# Side-chain substitutions in a nanobody against a Streptomyces carrier domain-containing protein

The target, a carrier domain-containing protein from Streptomyces, has the sequence: MTAAALLEILDDLRARPHAPDRAPVQHAALGYLTALVREGLDLDEQEPIPDDRPIGEVGVDSLLALELGDRIAEDIGVTLSAETLADQPTLRELADRLAAEVPAAAA

The starting nanobody (VHH) has the sequence: QVQLQESGGGLVQPGGSLRLSCAASGSISKMSIVGWYRQAPGKQRELVAAILFPDYTLYADSVKGRFTISRDNAKNTVYLQMNSLKPEDTAVYYCTAGRILKREVYWGQGTQVTVSS

Here is the predicted structure of the unmutated complex.
């Protein structure tokens, strides 16, 4: 239910037929990814997670990457390829990918 | 297990303000999401505001600029400051908190907010 709240906001922003700006979708996706990584690494609120370093340097190992991929697919409906995760993207790059791949409201 | 208890609801005139509080029986300081939903009679429950931990806030369009979500980790409490209230804000307001990756979600029992002359 709570994860569905984020999805409702992302879907609502993408569903608007004349949305003038994708920055809110990108920003929400980054917030979501950052919260997942902080949860997976058990970081407290004072430990910021840099969004401009490769995820491996942030501490995302292969197990956490699989968990993130599974959760993203379930919550947002976007499947990230193994190649995408293996290329060691930054959180900002992943957020950009999610914002681009969340379906535009076709119906 | 975490139990959430809302308070601060009530009757208020249009244009008035209320502050909702949500006290948790266990720590919510590390939870990846905390937030508020509302449900008006005959309508579906809808998101009002949320914090993605640590401090990324999300608001429904209908409340942007009027409502502010916050939390106080020392008091283990989440707040919703509601200003410029309108009759369409009348609903039961529910607090929620959870861990997104672990799929843990907790809900309060709700507090009634009524905006009427």
């Amino acid at each position: 239910m709570t994860a569905a709240a984020l999805l409702e906001i992302l879907d609502d922003l993408r569903a608007r037929p004349h949305a003038p700006d994708r920055a809110p979708v990108q920003h929400a996706a980054l917030g979501y990814l950052t919260a997942l990584v902080r949860e997976g690494l058990d970081l407290d609120e004072q430990e910021p997670i840099p969004d401009d370093r490769p995820i491996g340097e942030v501490g995302v190992d292969s197990l956490l990457a699989l968990e993130l991929g599974d959760r993203i697919a379930e919550d947002i409906g976007v499947t990230l390829s193994a190649e995408t995760l293996a290329d060691q993207p930054t959180l900002r790059e992943l957020a950009d990918r999610l914002a681009a791949e969340v379906p535009a409201a076709a119906a | 297990q975490v139990q959430l208890q809302e308070s601060g609801g009530g009757l208020v005139q249009p244009g008035g303000s209320l502050r909702l509080s949500c006290a948790a029986s266990g720590s919510i300081s590390k939870m990846s999401i905390v937030g508020w939903y509302r449900q008006a009679p005959g309508k579906q429950r809808e998101l009002v505001a949320a914090i993605l931990f640590p401090d990324y806030t999300l608001y429904a369009d209908s409340v942007k600029g009027r409502f502010t979500i916050s939390r106080d980790n020392a008091k283990n409490t989440v707040y919703l400051q509601m200003n410029s209230l309108k009759p369409e804000d009348t609903a039961v307001y529910y607090c929620t908190a959870g861990r997104i990756l672990k799929r843990e979600v907790y809900w309060g029992q709700g507090t009634q907010v009524t905006v009427s002359s």

The site is largely helical. The nanobody's CDR1 lies against target A35, E39 and D42, its CDR2 runs from target H27 to E45, and its CDR3 reaches target L36, E39 and R71. Framework residues meet the target's N-terminal segment.

All structures and effects described here come from computational prediction, and none has been measured. Both chains are numbered sequentially, without an antibody numbering scheme. Substitutions are always in the nanobody, and each mutant is built on and compared with the template, the best design so far.

## 1. F53M/L58F

F53M/L58F is expected to enhance affinity. In CDR2, F58 keeps the leucine's contact with target I9 and extends to D12 and L13, plausibly covering more hydrophobic surface. M53 only grazes the target, whereas the phenylalanine rested against target R38, D44 and E45. Neither substitution is tested alone, and the pair becomes the template.

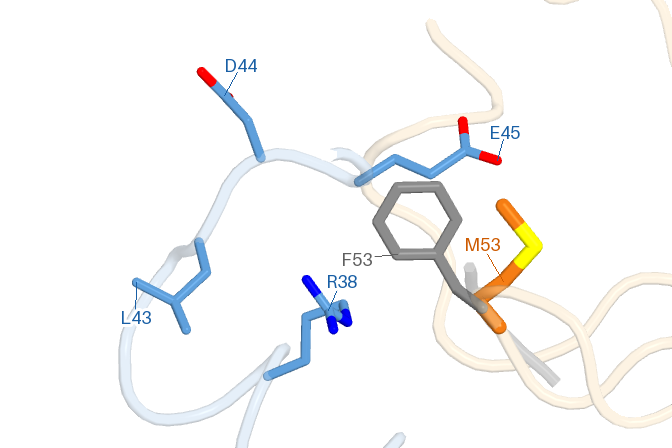
F53M beside target R38, L43, D44 and E45, with the old side chain gray, the new one orange and target residues blue. Only one of the repeated predictions is pictured each time, with dashes for its possible hydrogen bonds; the description keeps to bonds found in a majority of the models.

## 2. S29K/G98H/I100E/L101H

S29K/G98H/I100E/L101H brings a large predicted loss, and the mutant cannot be placed reliably on the target. In the template, CDR3 residues I100 and L101 cover target L36 while their backbones hydrogen-bond to target E39. Polar replacements, especially a glutamate near E39, probably suit this patch poorly, although the other substitutions may contribute.

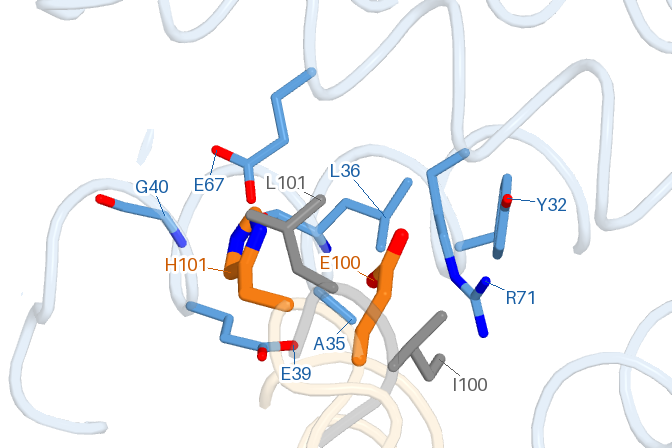
I100E and L101H, laid onto the template's pose, near target Y32, L36, E39 and R71.

## 3. I33V/L52F/Y59G/K102H

I33V/L52F/Y59G/K102H is predicted to be tolerated, without a gain. F52 adds target A5, L6, I9 and A35 to the leucine's G31 and Y32, but F58 leaves target D12 and L13, and V33 loses target T2. These shifts may cancel. Positions 59 and 102 keep their hydrogen bonds to target R16 and E39, which are made through the nanobody's backbone. The template stands.

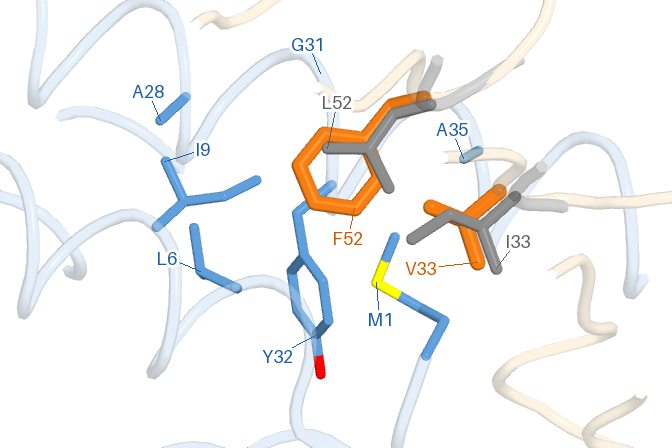
L52F and I33V with target L6, I9, G31, Y32 and A35.

## 4. I33Q

With I33Q, predicted affinity is higher. The CDR1 isoleucine simply touched target T2, whereas glutamine hydrogen-bonds to the backbone of target A3 and A5 and lies against A4 and A5. Its amide appears to satisfy exposed peptide groups, which a hydrocarbon cannot do. Nanobody I100 and V105 also gain contact with this N-terminal segment. Q33 joins the template.

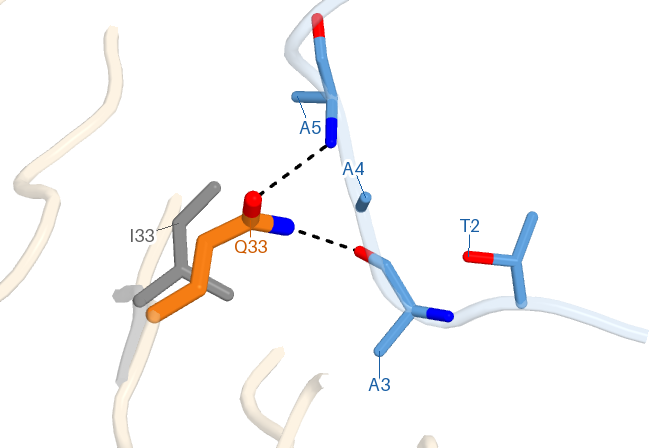
I33Q beside target T2, A3, A4 and A5.

## 5. P54G

P54G leaves predicted affinity essentially unchanged. The proline's packing against target R38 and E45 disappears, but neighbouring M53 settles against target A35 and R38 and forms a backbone hydrogen bond to R38. A more flexible CDR2 may thus recover what the ring supplied. The template keeps proline.

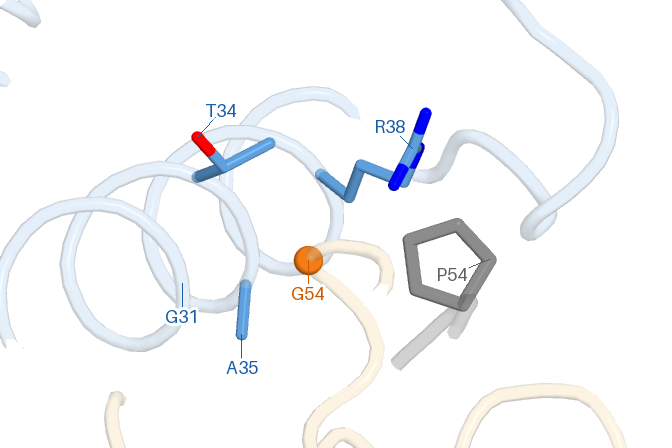
P54G, with the old binder laid onto the new pose, near target G31, T34, A35 and R38.

## 6. K30R/M53T/I100T/L101Y

K30R/M53T/I100T/L101Y is predicted to be severely damaging. R30 lacks the lysine's salt bridge to target D42, and the smaller, more polar T100 no longer packs against target A4 or R71. T53 meets target G31 and A35, and Y101 adds a hydrogen bond to target E67, apparently without compensating. Nanobody L52 also leaves target G31 and Y32, so no single cause stands out.

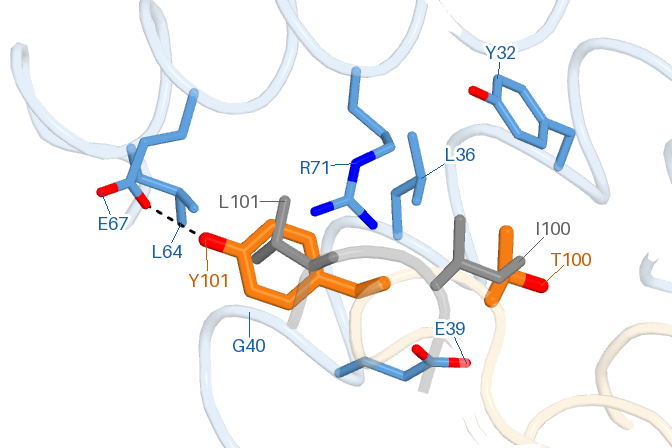
L101Y and I100T with target Y32, L36, E39, L64 and E67.

## 7. Y56F

Y56F is expected to reduce affinity. This CDR2 ring still covers target H27, A28 and G31, so its own contacts do not explain the result. Further away, Q33 loses packing with target A5, and I100 with target A4 and Y32. The hydroxyl may help set the nanobody's overall position.

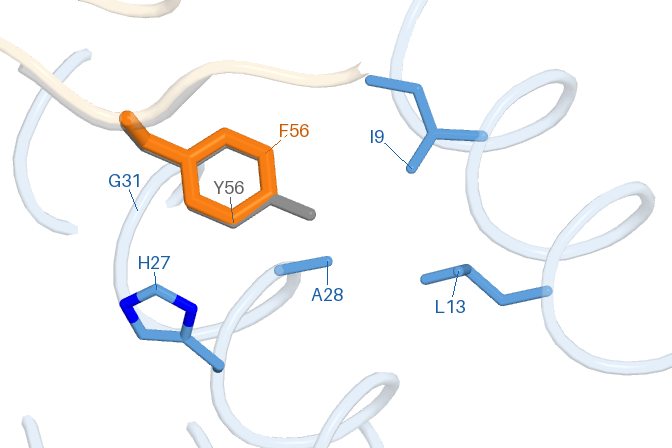
Y56F beside target H27, A28 and G31.

## 8. P54G/G98A

For P54G/G98A, predicted affinity is much lower. G54 again gives up the proline's packing, and A98 in CDR3 makes no consistent target contact. Q33 loses its hydrogen bond to target A3, and L52 leaves target G31. Since P54G alone is neutral, the added methyl, alone or together with G54, may disturb the fit in this template.

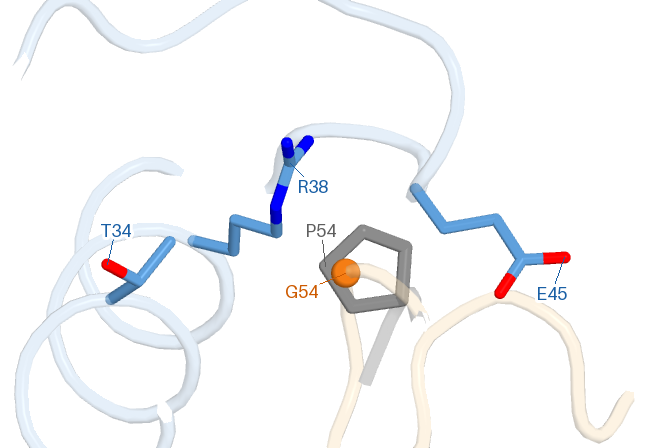
P54G near target T34, R38 and E45.

## 9. L52I

L52I produces a large predicted loss. Leucine sits against target G31 and Y32, while its isomer makes only glancing contacts. Nanobody S32 also loses packing with target A35 and E39, and Q33 its hydrogen bond to target A3. Glycine leaves the target helix with little side-chain cover here, and branching at the β-carbon probably prevents a close fit against it.

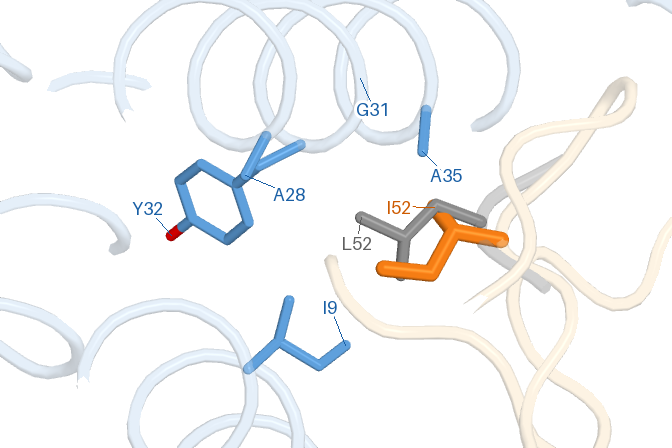
L52I with target I9, G31, Y32 and A35.

## 10. S32R/I100P

S32R/I100P is expected to reduce affinity sharply. Arginine reaches the backbone of target L43 but forfeits the serine's hydrogen bond to target E39. Proline, which has no backbone NH, also loses a hydrogen bond to E39, along with packing on target A4 and Y32. Q33's hydrogen bonds disappear too. Either substitution could be responsible.

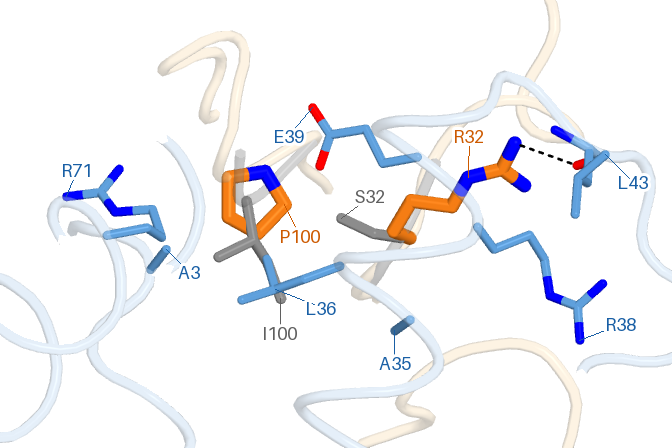
I100P and S32R with target L36, R38, E39, L43 and R71.

## 11. Y56W/R103M

Y56W/R103M is predicted to be strongly damaging. Tryptophan keeps the tyrosine's partners, reaches target I9 and hydrogen-bonds to target H27, but L52 loses target G31 and F58 loses target L13, suggesting that the larger ring displaces its neighbours. In CDR3, M103 gives up salt bridges to target D70 and E74 and gains no new partner. The two effects cannot be separated.

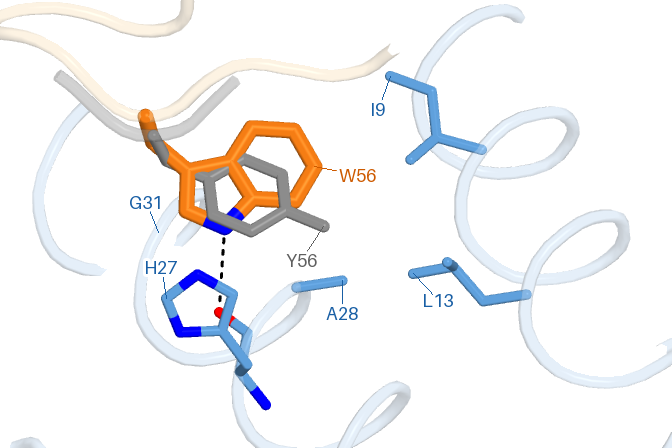
Y56W beside target I9, L13, H27, A28 and G31.

## 12. S32N/R99T/I100P/V105I

Predicted affinity for S32N/R99T/I100P/V105I is far lower. N32 hydrogen-bonds to the backbone of target A35 in place of E39, and P100 retains only target L36. T99 and I105 preserve their predecessors' contacts with target E39 and A3. As in mutant 10, the loss of hydrogen bonds to E39 from positions 32 and 100 is a likely contributor.

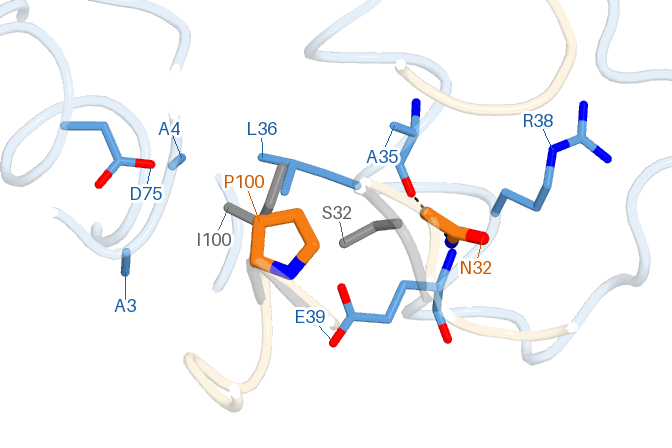
I100P and S32N with target A35, L36, R38 and E39.

## 13. Y56Q

Y56Q gives a predicted loss. Glutamine hydrogen-bonds to both the side chain and backbone of target H27, but no longer covers target A28 and G31, and Q33 loses its bond to target A3. Taken with Y56F, this suggests that the position benefits from both tyrosine's ring and its hydroxyl.

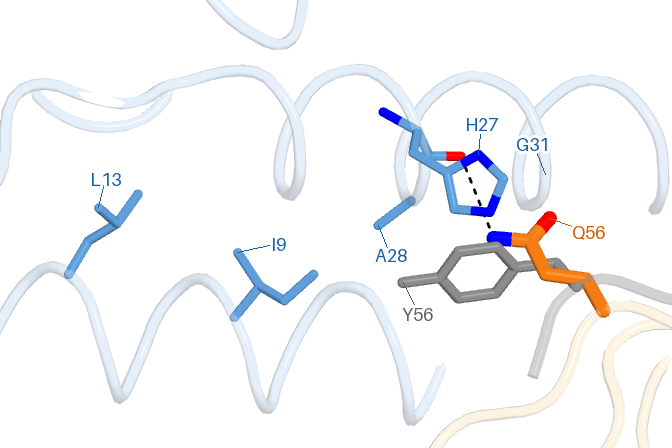
Y56Q beside target H27, A28 and G31.

## 14. L52I/V105R

L52I/V105R is expected to lower affinity greatly. I52 touches target G31 but not Y32, while R105 gives up the valine's packing on target A3 and merely brushes A4. Q33 again loses its hydrogen bond to A3. Because L52I alone is predicted to be very damaging, the arginine's share is uncertain.

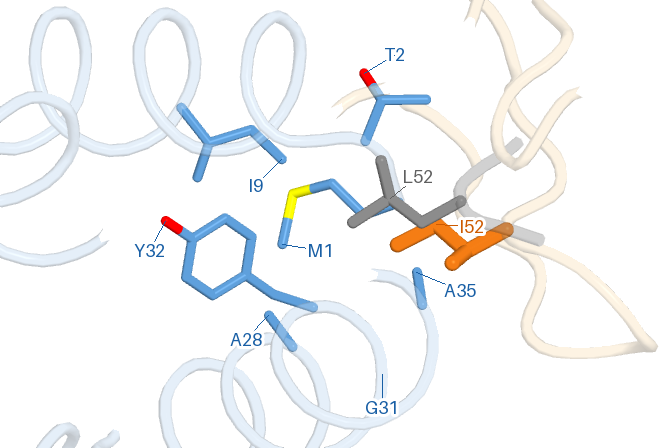
L52I with target A28, G31, Y32 and A35.

## 15. M53N/V105L

With M53N/V105L, predicted affinity falls. N53 rests against target T34, and L105 keeps the valine's contact with target A3. Elsewhere, K30 loses its hydrogen bond to target D42, P54 leaves target R38, and F58 leaves target L13. A shift of CDR2 is plausible, but the substituted residues' own contacts explain little.

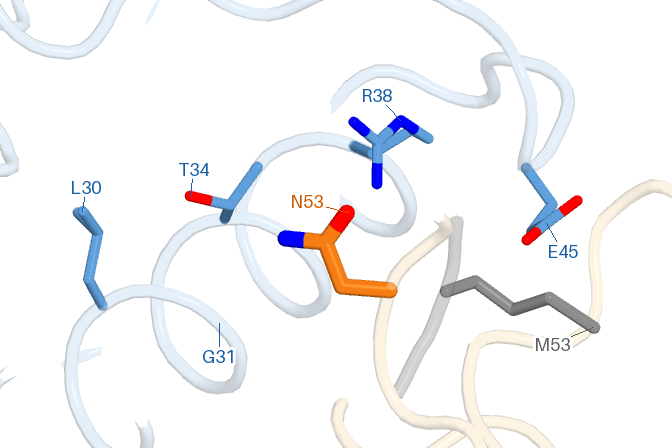
M53N near target G31, T34, R38 and E45.

## 16. P54G/G98A/R99K/R103Q

P54G/G98A/R99K/R103Q is predicted to be advantageous. R103 formed salt bridges with target D70 and E74, but lay close to the like charge of target R71. Neutral Q103 still touches R71, and now packs against target T2 and A3 and hydrogen-bonds to the A3 backbone. K99 stays on target E39, G54 and A98 make only light contact, and M53 gains target R38 and D44.

Since P54G/G98A alone gives a large predicted loss, the improvement depends on R99K, R103Q or both. The contacts point toward Q103, although no mutant isolates it. All four substitutions enter the template.

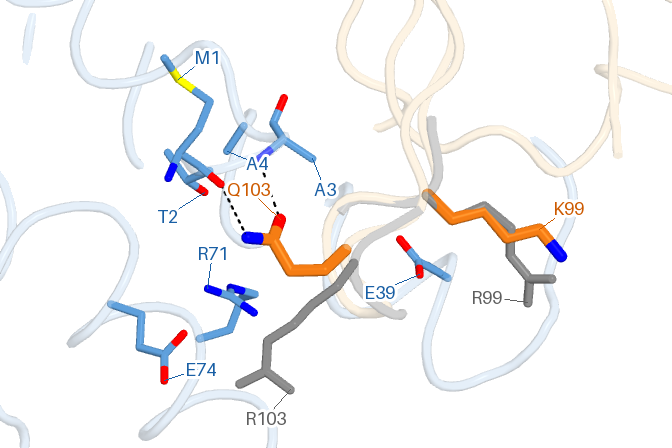
R103Q and R99K with target T2, A3, E39, R71 and E74.

## 17. M53S/A98L/I100L/Q103R

M53S/A98L/I100L/Q103R causes a steep predicted loss. S53 hydrogen-bonds to target R38 but lacks the methionine's broad packing. L98 touches target A3, while L100 loses both A3 and L36. R103 forms salt bridges with target E74 and D75, but abandons the hydrogen bond to A3 and returns a positive charge beside target R71. Any of these may contribute, and the template is retained.

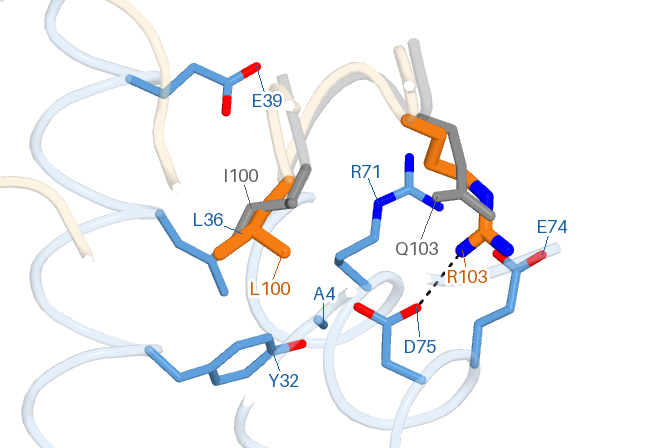
I100L and Q103R with target Y32, L36, R71, E74 and D75.

## What the predictions favor

The best design is mutant 16, which carries I33Q/F53M/P54G/L58F/G98A/R99K/R103Q. Its interface is modelled with confidence, and its predicted affinity is far higher than that of the starting nanobody.

Its sequence is: QVQLQESGGGLVQPGGSLRLSCAASGSISKMSQVGWYRQAPGKQRELVAAILMGDYTFYADSVKGRFTISRDNAKNTVYLQMNSLKPEDTAVYYCTAAKILKQEVYWGQGTQVTVSS

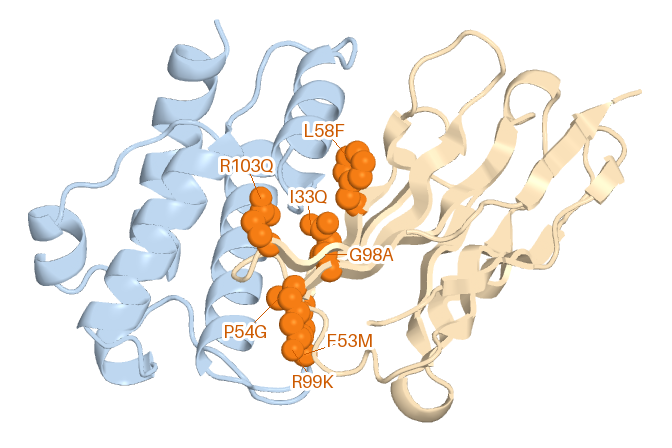
The final complex, with the target pale blue, the nanobody pale orange and side chains that differ from the start as orange spheres.

The predictions favor neutral amides that hydrogen-bond to the target's N-terminal backbone. Glutamine at nanobody position 33 has direct support, and glutamine at 103 has support in combination.

Along the target's helices, shape appears to matter as much as hydrophobicity. The preferred nanobody residues are leucine at 52 against target G31 and Y32, tyrosine at 56 over target H27 to G31, and I100 and L101 over target L36. F58, on target I9 and L13, and M53, beside target R38, are favored as a pair.

The main polar anchor is target E39, which hydrogen-bonds to nanobody S32 and the backbone of residues 100 to 102. Nanobody K30 and D61 add salt bridges to target D42 and R16.

The clearest substitutions to avoid are isoleucine at 52 and phenylalanine or glutamine at 56. Proline or polar residues at 100 and larger residues at 32 are also suspect, though they are tested only in combination. New contacts offer little predicted benefit when they come at the expense of those with target E39, G31 or the N-terminal backbone.